Designing a nanobody against a YwbE family protein

Target, a YwbE family protein or one domain of it: MSLEARAGTEPKRSGTEAEAIGSRRSMDGKNRKDIKPGMKVEIILKRDQKTGKLTEGVVKEILTNSSFHPHGIKVRLADGQVGRVARIVG

Starting nanobody, with both chains numbered sequentially: QVQLQESGGGLVQPGGSLRLSCAASGSISDDDEVGWYRQAPGKQREPVAISYDPDNTFYAEPVKGRFTISRDNAQNKVYLQMNSLKPEDTAVYYCWLEKERTHTESWGQGTQVTVSS

Predicted complex (target, then binder):
Amino acid sequence: MSLEARAGTEPKRSGTEAEAIGSRRSMDGKNRKDIKPGMKVEIILKRDQKTGKLTEGVVKEILTNSSFHPHGIKVRLADGQVGRVARIVG
Amino acid sequence: QVQLQESGGGLVQPGGSLRLSCAASGSISDDDEVGWYRQAPGKQREPVAISYDPDNTFYAEPVKGRFTISRDNAQNKVYLQMNSLKPEDTAVYYCWLEKERTHTESWGQGTQVTVSS
Repeated sequence: MSLEARAGTEPKRSGTEAEAIGSRRSMDGKNRKDIKPGMKVEIILKRDQKTGKLTEGVVKEILTNSSFHPHGIKVRLADGQVGRVARIVG
Repeated sequence: QVQLQESGGGLVQPGGSLRLSCAASGSISDDDEVGWYRQAPGKQREPVAISYDPDNTFYAEPVKGRFTISRDNAQNKVYLQMNSLKPEDTAVYYCWLEKERTHTESWGQGTQVTVSS
């Protein structure tokens, strides 16, 4: 059987728990290191802050300089829209 | 480089009110974002009230209906009116500004608010 013998050699066959934990942490959009140009994200535009409406797009530029932002990392999408990441898609 | 200085913090009884003021060393345009964050001992700094522009304002759920942010761009000031204060509002409150054109953040030094009988 697979997991006990080969856990260290092939990260592709990650354990379900490890993938879930990594996905939850990387999905909230508050850590700059988890966001890169080309990723698909959902952001909240300035005008949507009251409603929380999500706008989907592809990251073009990361605008927040700090490694962590309590309100979400600010990005510019490929279509030019700007907002704070609420969720990383994928 | 915009510098921010808070004032108006202090000790107040539960149910009391305080008005925080923040003076900016440079201009605040209508599309600049201004706001207040707070940090209680042992906790992460969290947003309290953010004015994204004069027509778009965010309030954290625990403060809705009790706190009001306002801005006076002509005097380069930002205010936070805090009513019906509770012990859980005890924190250091930080003024925050982000220039919309450059997305450059500025933080104040913080002012202590203590709500205690």

All structures and binding effects here are computed estimates that only experiments could confirm.

What happens with Y52L and E105L? In the starting design, our baseline, binder Tyr52 in CDR2 contacts target Lys46, Gln49 and His71, while Glu105 in CDR3 hydrogen-bonds to target His69. The candidate comes out behind in the prediction. Leu52 keeps the backbone bond to Lys46 and still rests on His71, but Leu105 only grazes target Asn65. Lost hydrogen bonds to both histidines, along with lost salt bridges elsewhere, may be responsible.

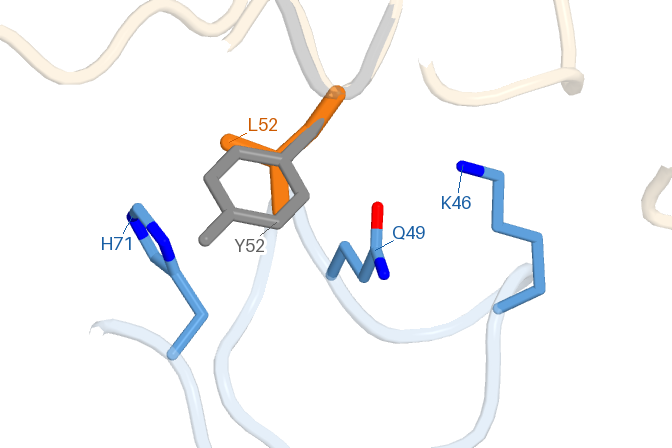
Y52L is shown near Lys46, Gln49 and His71, with the old side chain gray, the new one orange and target residues blue. Dashes in these pictures mark polar contacts in a single prediction; some don't hold up in repeat predictions, and the text doesn't count them.

How do D55S and N56S fare? These CDR2 residues barely reach the target, Asp55 at Lys50 and Asn56 at Lys46 and Arg47. The prediction puts the candidate about level, so the baseline stays. The pose shifts, and the serines just brush target Lys50 and His71. Such peripheral side chains probably contribute little.

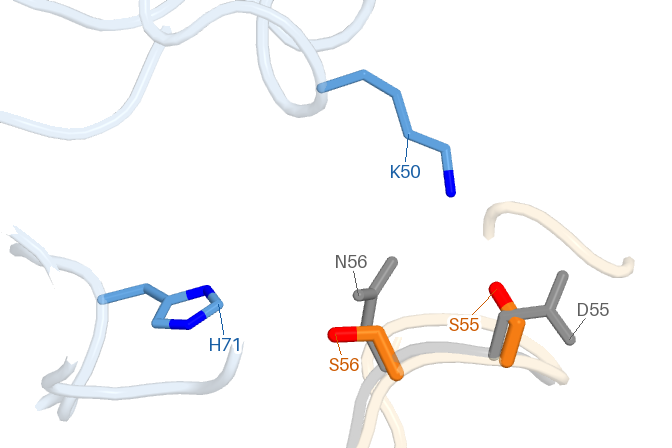
D55S and N56S are shown with target Lys50 and His71.

What about Y52K with H103I? Binder Tyr52 lies against target Lys46, Gln49 and His71, and His103 in CDR3 packs on target Leu63 and hydrogen-bonds to Lys74. This pair falls behind in the prediction. No reliable pose emerges, so any explanation is tentative: lysine brings positive charge near target Lys46, and isoleucine cannot accept a hydrogen bond through its side chain.

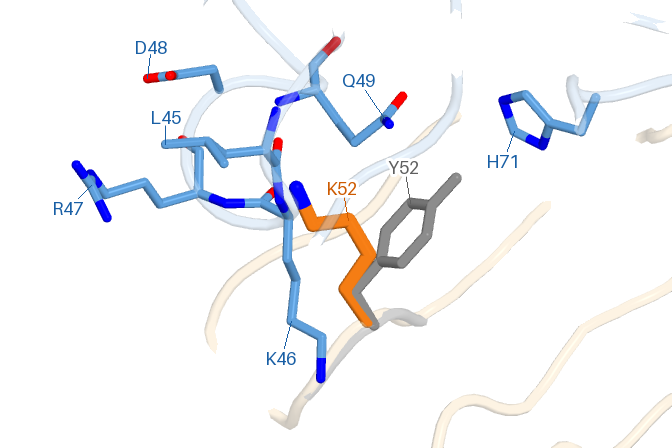
Y52K is laid onto the earlier pose beside target Lys46, Gln49 and His71.

Where do E33Y and Y52H lead? Binder Glu33 in CDR1 forms salt bridges with target Lys46, Lys74 and Arg84, and Tyr52 bonds to Lys46 and His71. In the prediction, the candidate ends up behind. Tyr33 settles against target His69, His71 and Arg84 in a shifted pose, while His52 hardly touches anything. The new ring contacts apparently do not repay what both positions give up.

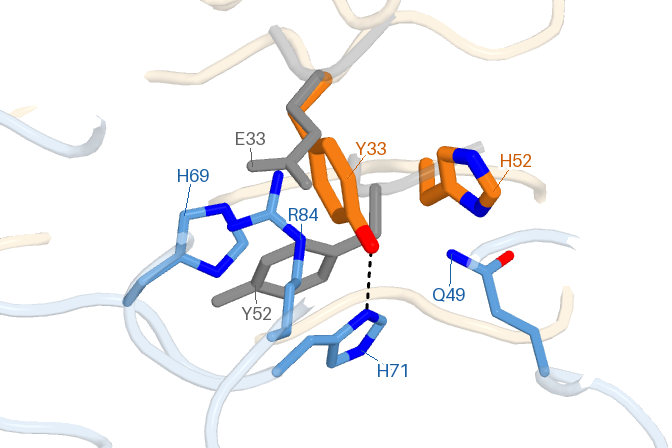
E33Y and Y52H are shown with target Gln49, His69, His71 and Arg84.

What follows from E33K and T57D? Binder Glu33 pairs with the target's basic cluster of Lys46, Lys74 and Arg84, whereas Thr57 in CDR2 only skims target Lys50. The candidate comes out far behind in the prediction and has no dependable pose. Repulsion between Lys33 and the cluster is a plausible cause, though Asp57 is not tested separately.

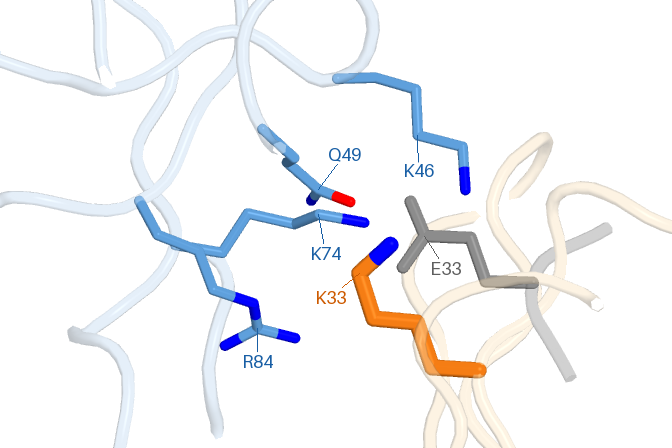
E33K is shown with target Lys46, Gln49, Lys74 and Arg84.

How does a pair of leucines, N56L and F58L, compare? Binder Asn56 is at the fringe of the interface, and Phe58, also in CDR2, packs on target His71. The result is roughly even in the prediction, and the baseline is unchanged. In a shifted pose, both leucines meet target Lys50, and Leu58 also reaches Leu3 and Gln49. One patch of packing seems to be traded for another.

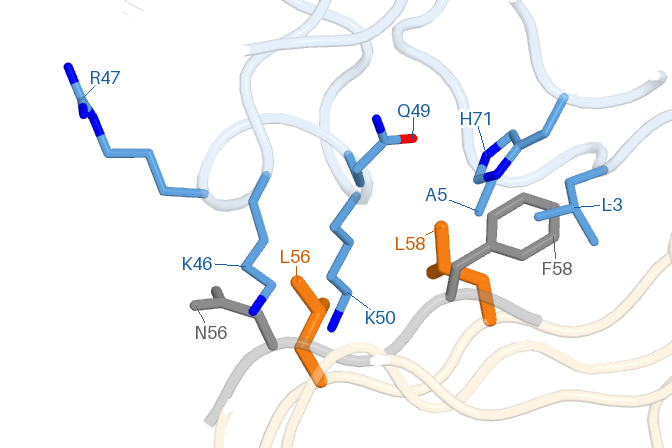
N56L and F58L are shown with target Leu3, Gln49, Lys50 and His71.

What is the effect of Y52F and N56T? Binder Tyr52 hydrogen-bonds to target His71, and Asn56 lightly touches target Lys46 and Arg47. This candidate about ties with the baseline in the prediction and is not kept. Phe52 retains the backbone bond to Lys46 and packs on target His69 and His71, while Thr56 makes no lasting contact. The tyrosine hydroxyl appears dispensable.

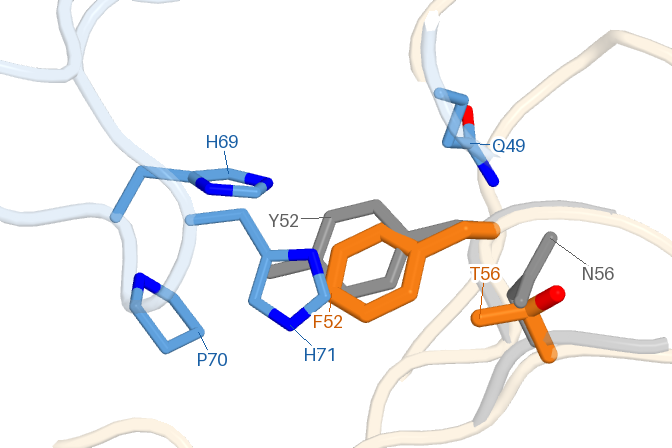
Y52F and N56T are shown with target Gln49, His69, Pro70 and His71.

How do E33M and E105D turn out? Binder Glu33 faces the target's basic cluster, and Glu105 bonds to target His69. The prediction leaves this candidate far behind. Without a trustworthy pose, contacts cannot explain why. Methionine may occupy space near the cluster without offsetting its charge, and aspartate may be too short to replace Glu105.

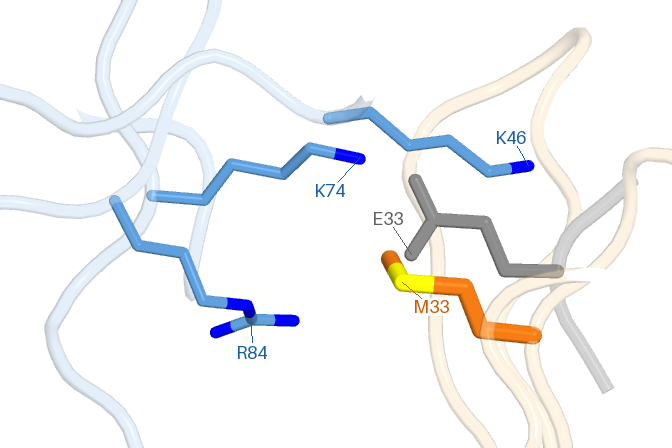
E33M is shown with target Lys46, Lys74 and Arg84.

What if E33Y is paired with N56R? Binder Glu33 has its salt bridges to the cluster, and Asn56 sits just within reach of target Lys46 and Arg47. The candidate lands behind in the prediction. Tyr33 packs on and hydrogen-bonds to target Arg84. Arg56 bonds to target Gln49 but puts its positive charge close to Lys46, which also loses its salt bridge with binder Glu100. Poorer charge matching is the likely cost.

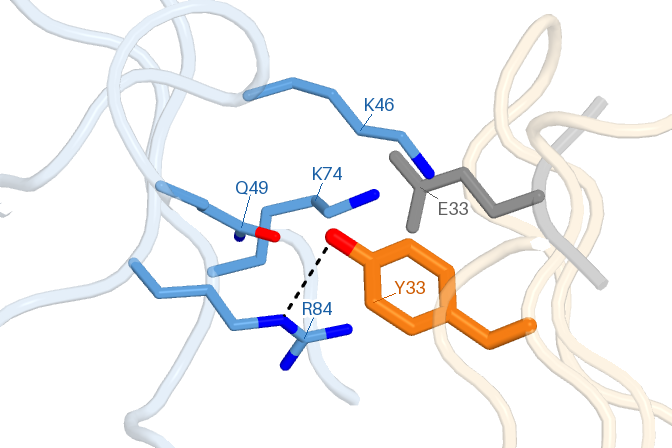
E33Y is shown with target Lys46, Gln49, Lys74 and Arg84.

What comes of W96L and E98D in CDR3? Binder Trp96 grazes target His69 and Arg84, and Glu98 forms salt bridges with target Lys74 and Arg84. The candidate comes out ahead in the prediction, and both mutations enter the baseline. Asp98 keeps those bridges, while Leu96 has no steady contact. Binder Ile50 now packs on target His69 and Pro70, and Glu33 trades its lysine partners for His69. Smaller side chains may let this target loop settle closer, though neither mutation can be credited alone.

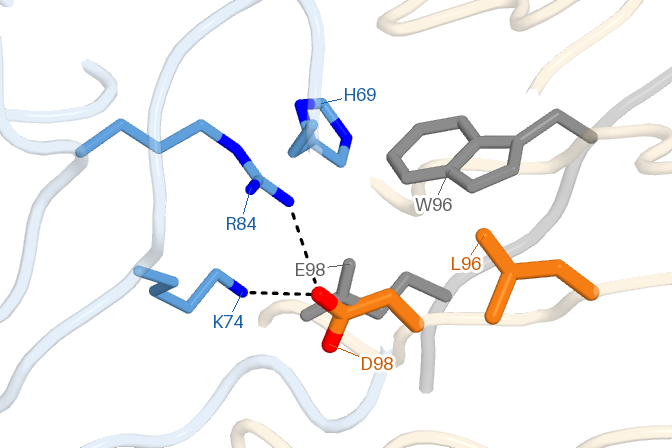
W96L and E98D are shown with target His69, Lys74 and Arg84.

How does this baseline respond to F58L and E105N? Binder Phe58 now rests on target Pro70, and Glu105 hydrogen-bonds to the backbone of target Asn65. The candidate drops far behind in the prediction. The pose moves, Leu58 loses contact, and Asn105 bonds to target Ser66 instead. Since Leu58 was tolerated earlier, suspicion falls on Asn105, but the different background leaves that uncertain.

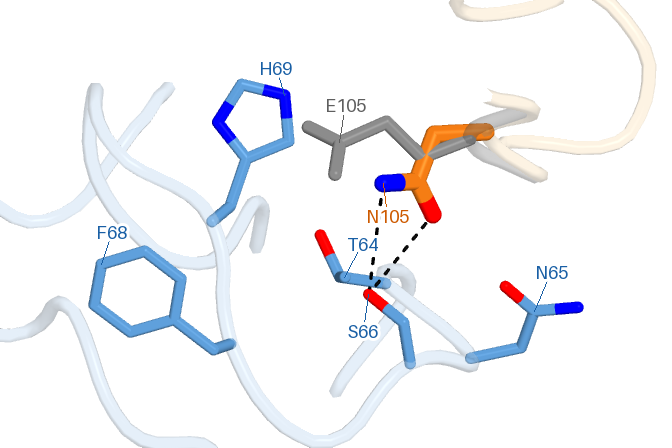
E105N is shown with target Thr64, Asn65, Ser66, Phe68 and His69.

What do I50P and N56Y do? Binder Ile50 in CDR2 packs on target His69 and Pro70, while Asn56 barely meets target His71. Here the prediction places the candidate behind. In a shifted pose, Tyr56 packs on target Gln49 and Lys50 and bonds to their backbone, but Pro50 touches only His71. Losing the isoleucine's packing and binder Glu100's salt bridge to target Lys74 probably outweighs the gains.

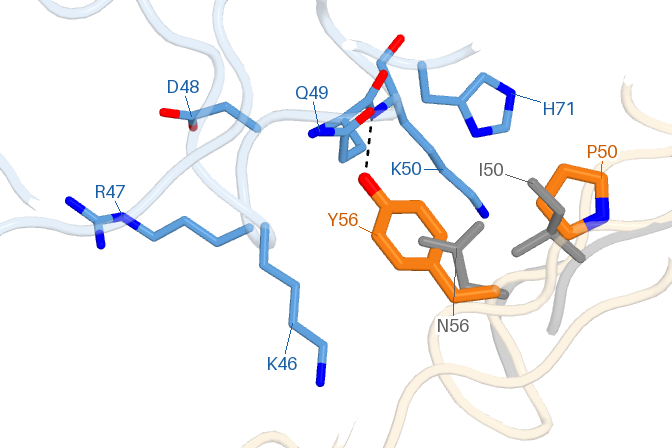
I50P and N56Y are shown with target Lys46, Gln49, Lys50 and His71.

What happens when Y52L is combined with F58Y? Binder Tyr52 packs on target His69 and His71 and bonds through its backbone to Lys46, and Phe58 lies on target Pro70. This pair moves ahead in the prediction and is carried forward. Leu52 keeps the backbone bond and packs on His71 and Arg84, Tyr58 spans Pro70 and His71, and binder Ile50 also reaches His71. Closer packing around that histidine may explain the gain. The earlier setback with Y52L may therefore reflect its partner, E105L, or its background.

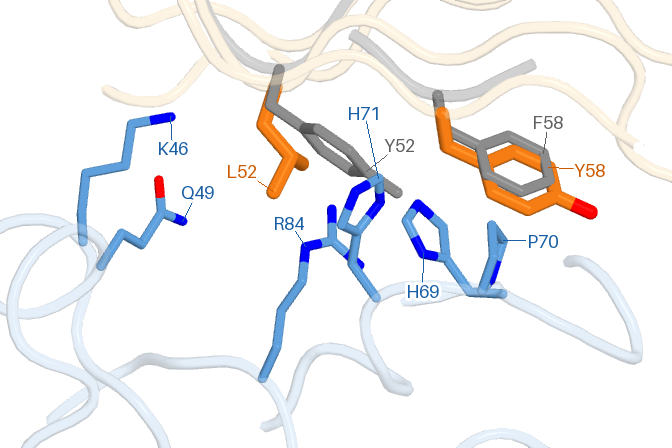
Y52L and F58Y are shown with target Lys46, Pro70, His71 and Arg84.

Where do E33G and D53S leave the design? Binder Glu33 now bonds to target His69 and forms a salt bridge with Arg84, while Asp53 in CDR2 skims target Lys46 and Gln49. The prediction puts the candidate ahead, making it the baseline. Neither new residue holds a steady contact, but binder Asn56 gains a hydrogen bond to target Gln49, and Glu105 packs on target Thr64. The contacts explain this only partly. Glycine may relieve crowding, with binder Asp98 still pairing with Arg84.

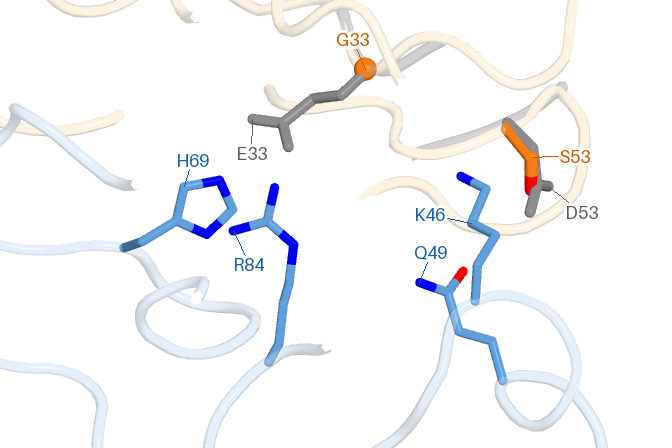
E33G and D53S are shown with target Lys46, Gln49, His69 and Arg84.

How do D31G and E100D compare? Binder Asp31 in CDR1 makes a backbone hydrogen bond with target Lys46, and Glu100 in CDR3 packs on Lys46 and forms a salt bridge with target Lys74. The candidate comes out behind in the prediction. Gly31 preserves the backbone bond, and Asp100 still touches Lys46, but the bridge is gone. Aspartate seems too short to reach Lys74 from here.

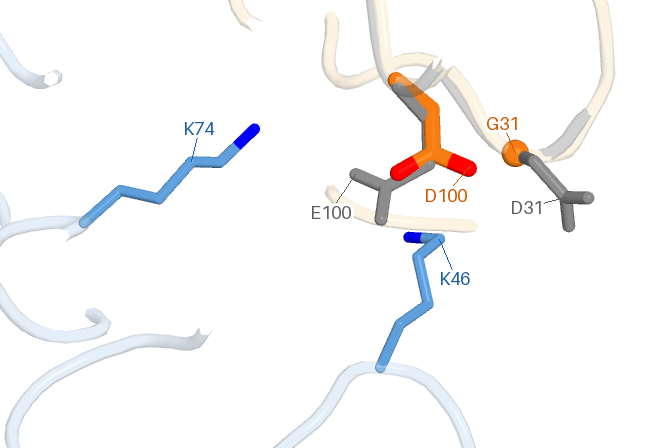
D31G and E100D are shown with target Lys46 and Lys74.

What results from D31R and L52I? Both binder residues make backbone bonds with target Lys46, and Leu52 also packs on target His71 and Arg84. The prediction shows little change, so the baseline stands. Arg31 adds packing on Lys46, Ile52 keeps His71 but loses Arg84, and binder Asn56 lets go of target Gln49. Both backbone bonds survive, which may be why even a charge reversal is tolerated.

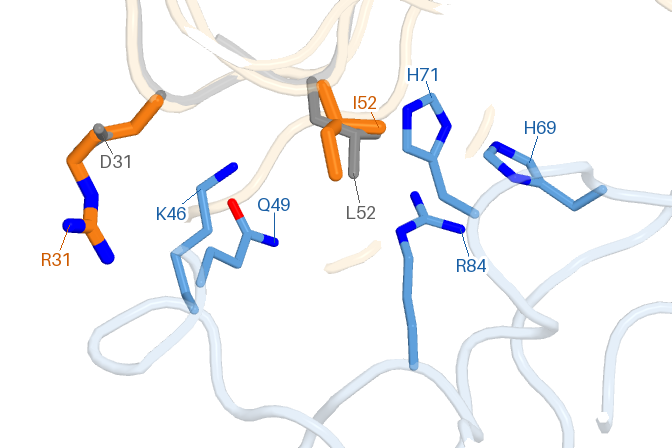
D31R and L52I are shown with target Lys46, His71 and Arg84.

What about Y58F with E100Y? Binder Tyr58 rests on target Pro70, and Glu100 packs on target Lys46 while pairing with Lys74. The candidate finishes behind in the prediction. Phe58 and Tyr100 keep the packing, but the salt bridge disappears. As with Asp100, losing the link to Lys74 is the likeliest cause.

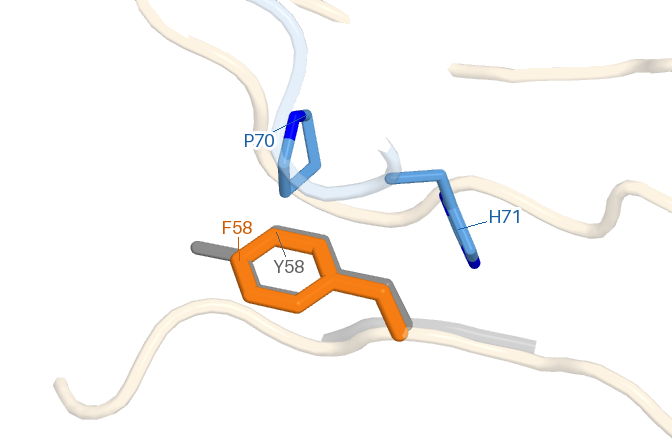
Y58F is shown with target Pro70 and His71.

The best design carries E33G, Y52L, D53S, F58Y, W96L and E98D. It comes out far ahead of the start in the prediction, with a confidently modelled interface.

Final nanobody: QVQLQESGGGLVQPGGSLRLSCAASGSISDDDGVGWYRQAPGKQREPVAISLSPDNTYYAEPVKGRFTISRDNAQNKVYLQMNSLKPEDTAVYYCLLDKERTHTESWGQGTQVTVSS

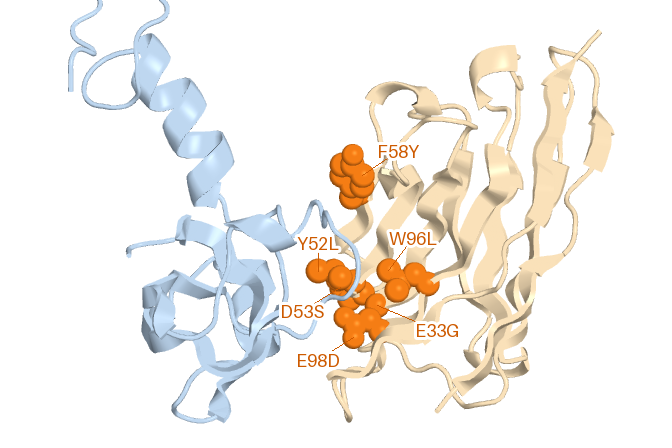
The final complex is shown with the target pale blue, the binder pale orange and the changed side chains as orange spheres.

Against this target, the predictions favor acidic CDR3 side chains of the right length: Asp98 to pair with target Lys74 and Arg84, and the longer Glu100 to reach Lys74. Binder His103 adds a hydrogen bond to Lys74 and packs on target Leu63 and Val82. Along the target loop from Thr64 to His71, they favor Glu105 beside Thr64 and Asn65, and hydrophobic or aromatic packing from binder Ile50, Leu52 and Tyr58 around His69, Pro70 and His71. Framework residues Tyr37, Pro47 and Trp107 support the same loop. Binder positions 31 and 52 hold target Lys46 through their backbones and allow some variety of side chain, while Asn56 bonds to target Gln49 and His71 but looks replaceable.

The predictions also favor small residues at binder positions 33 and 53, and leucine at 96. They disfavor lysine, methionine or tyrosine at 33, lysine or histidine at 52, proline at 50, arginine at 56, and the tested replacements of Glu100, His103 and Glu105. Because the mutations come in pairs, each of these single-position preferences remains an inference.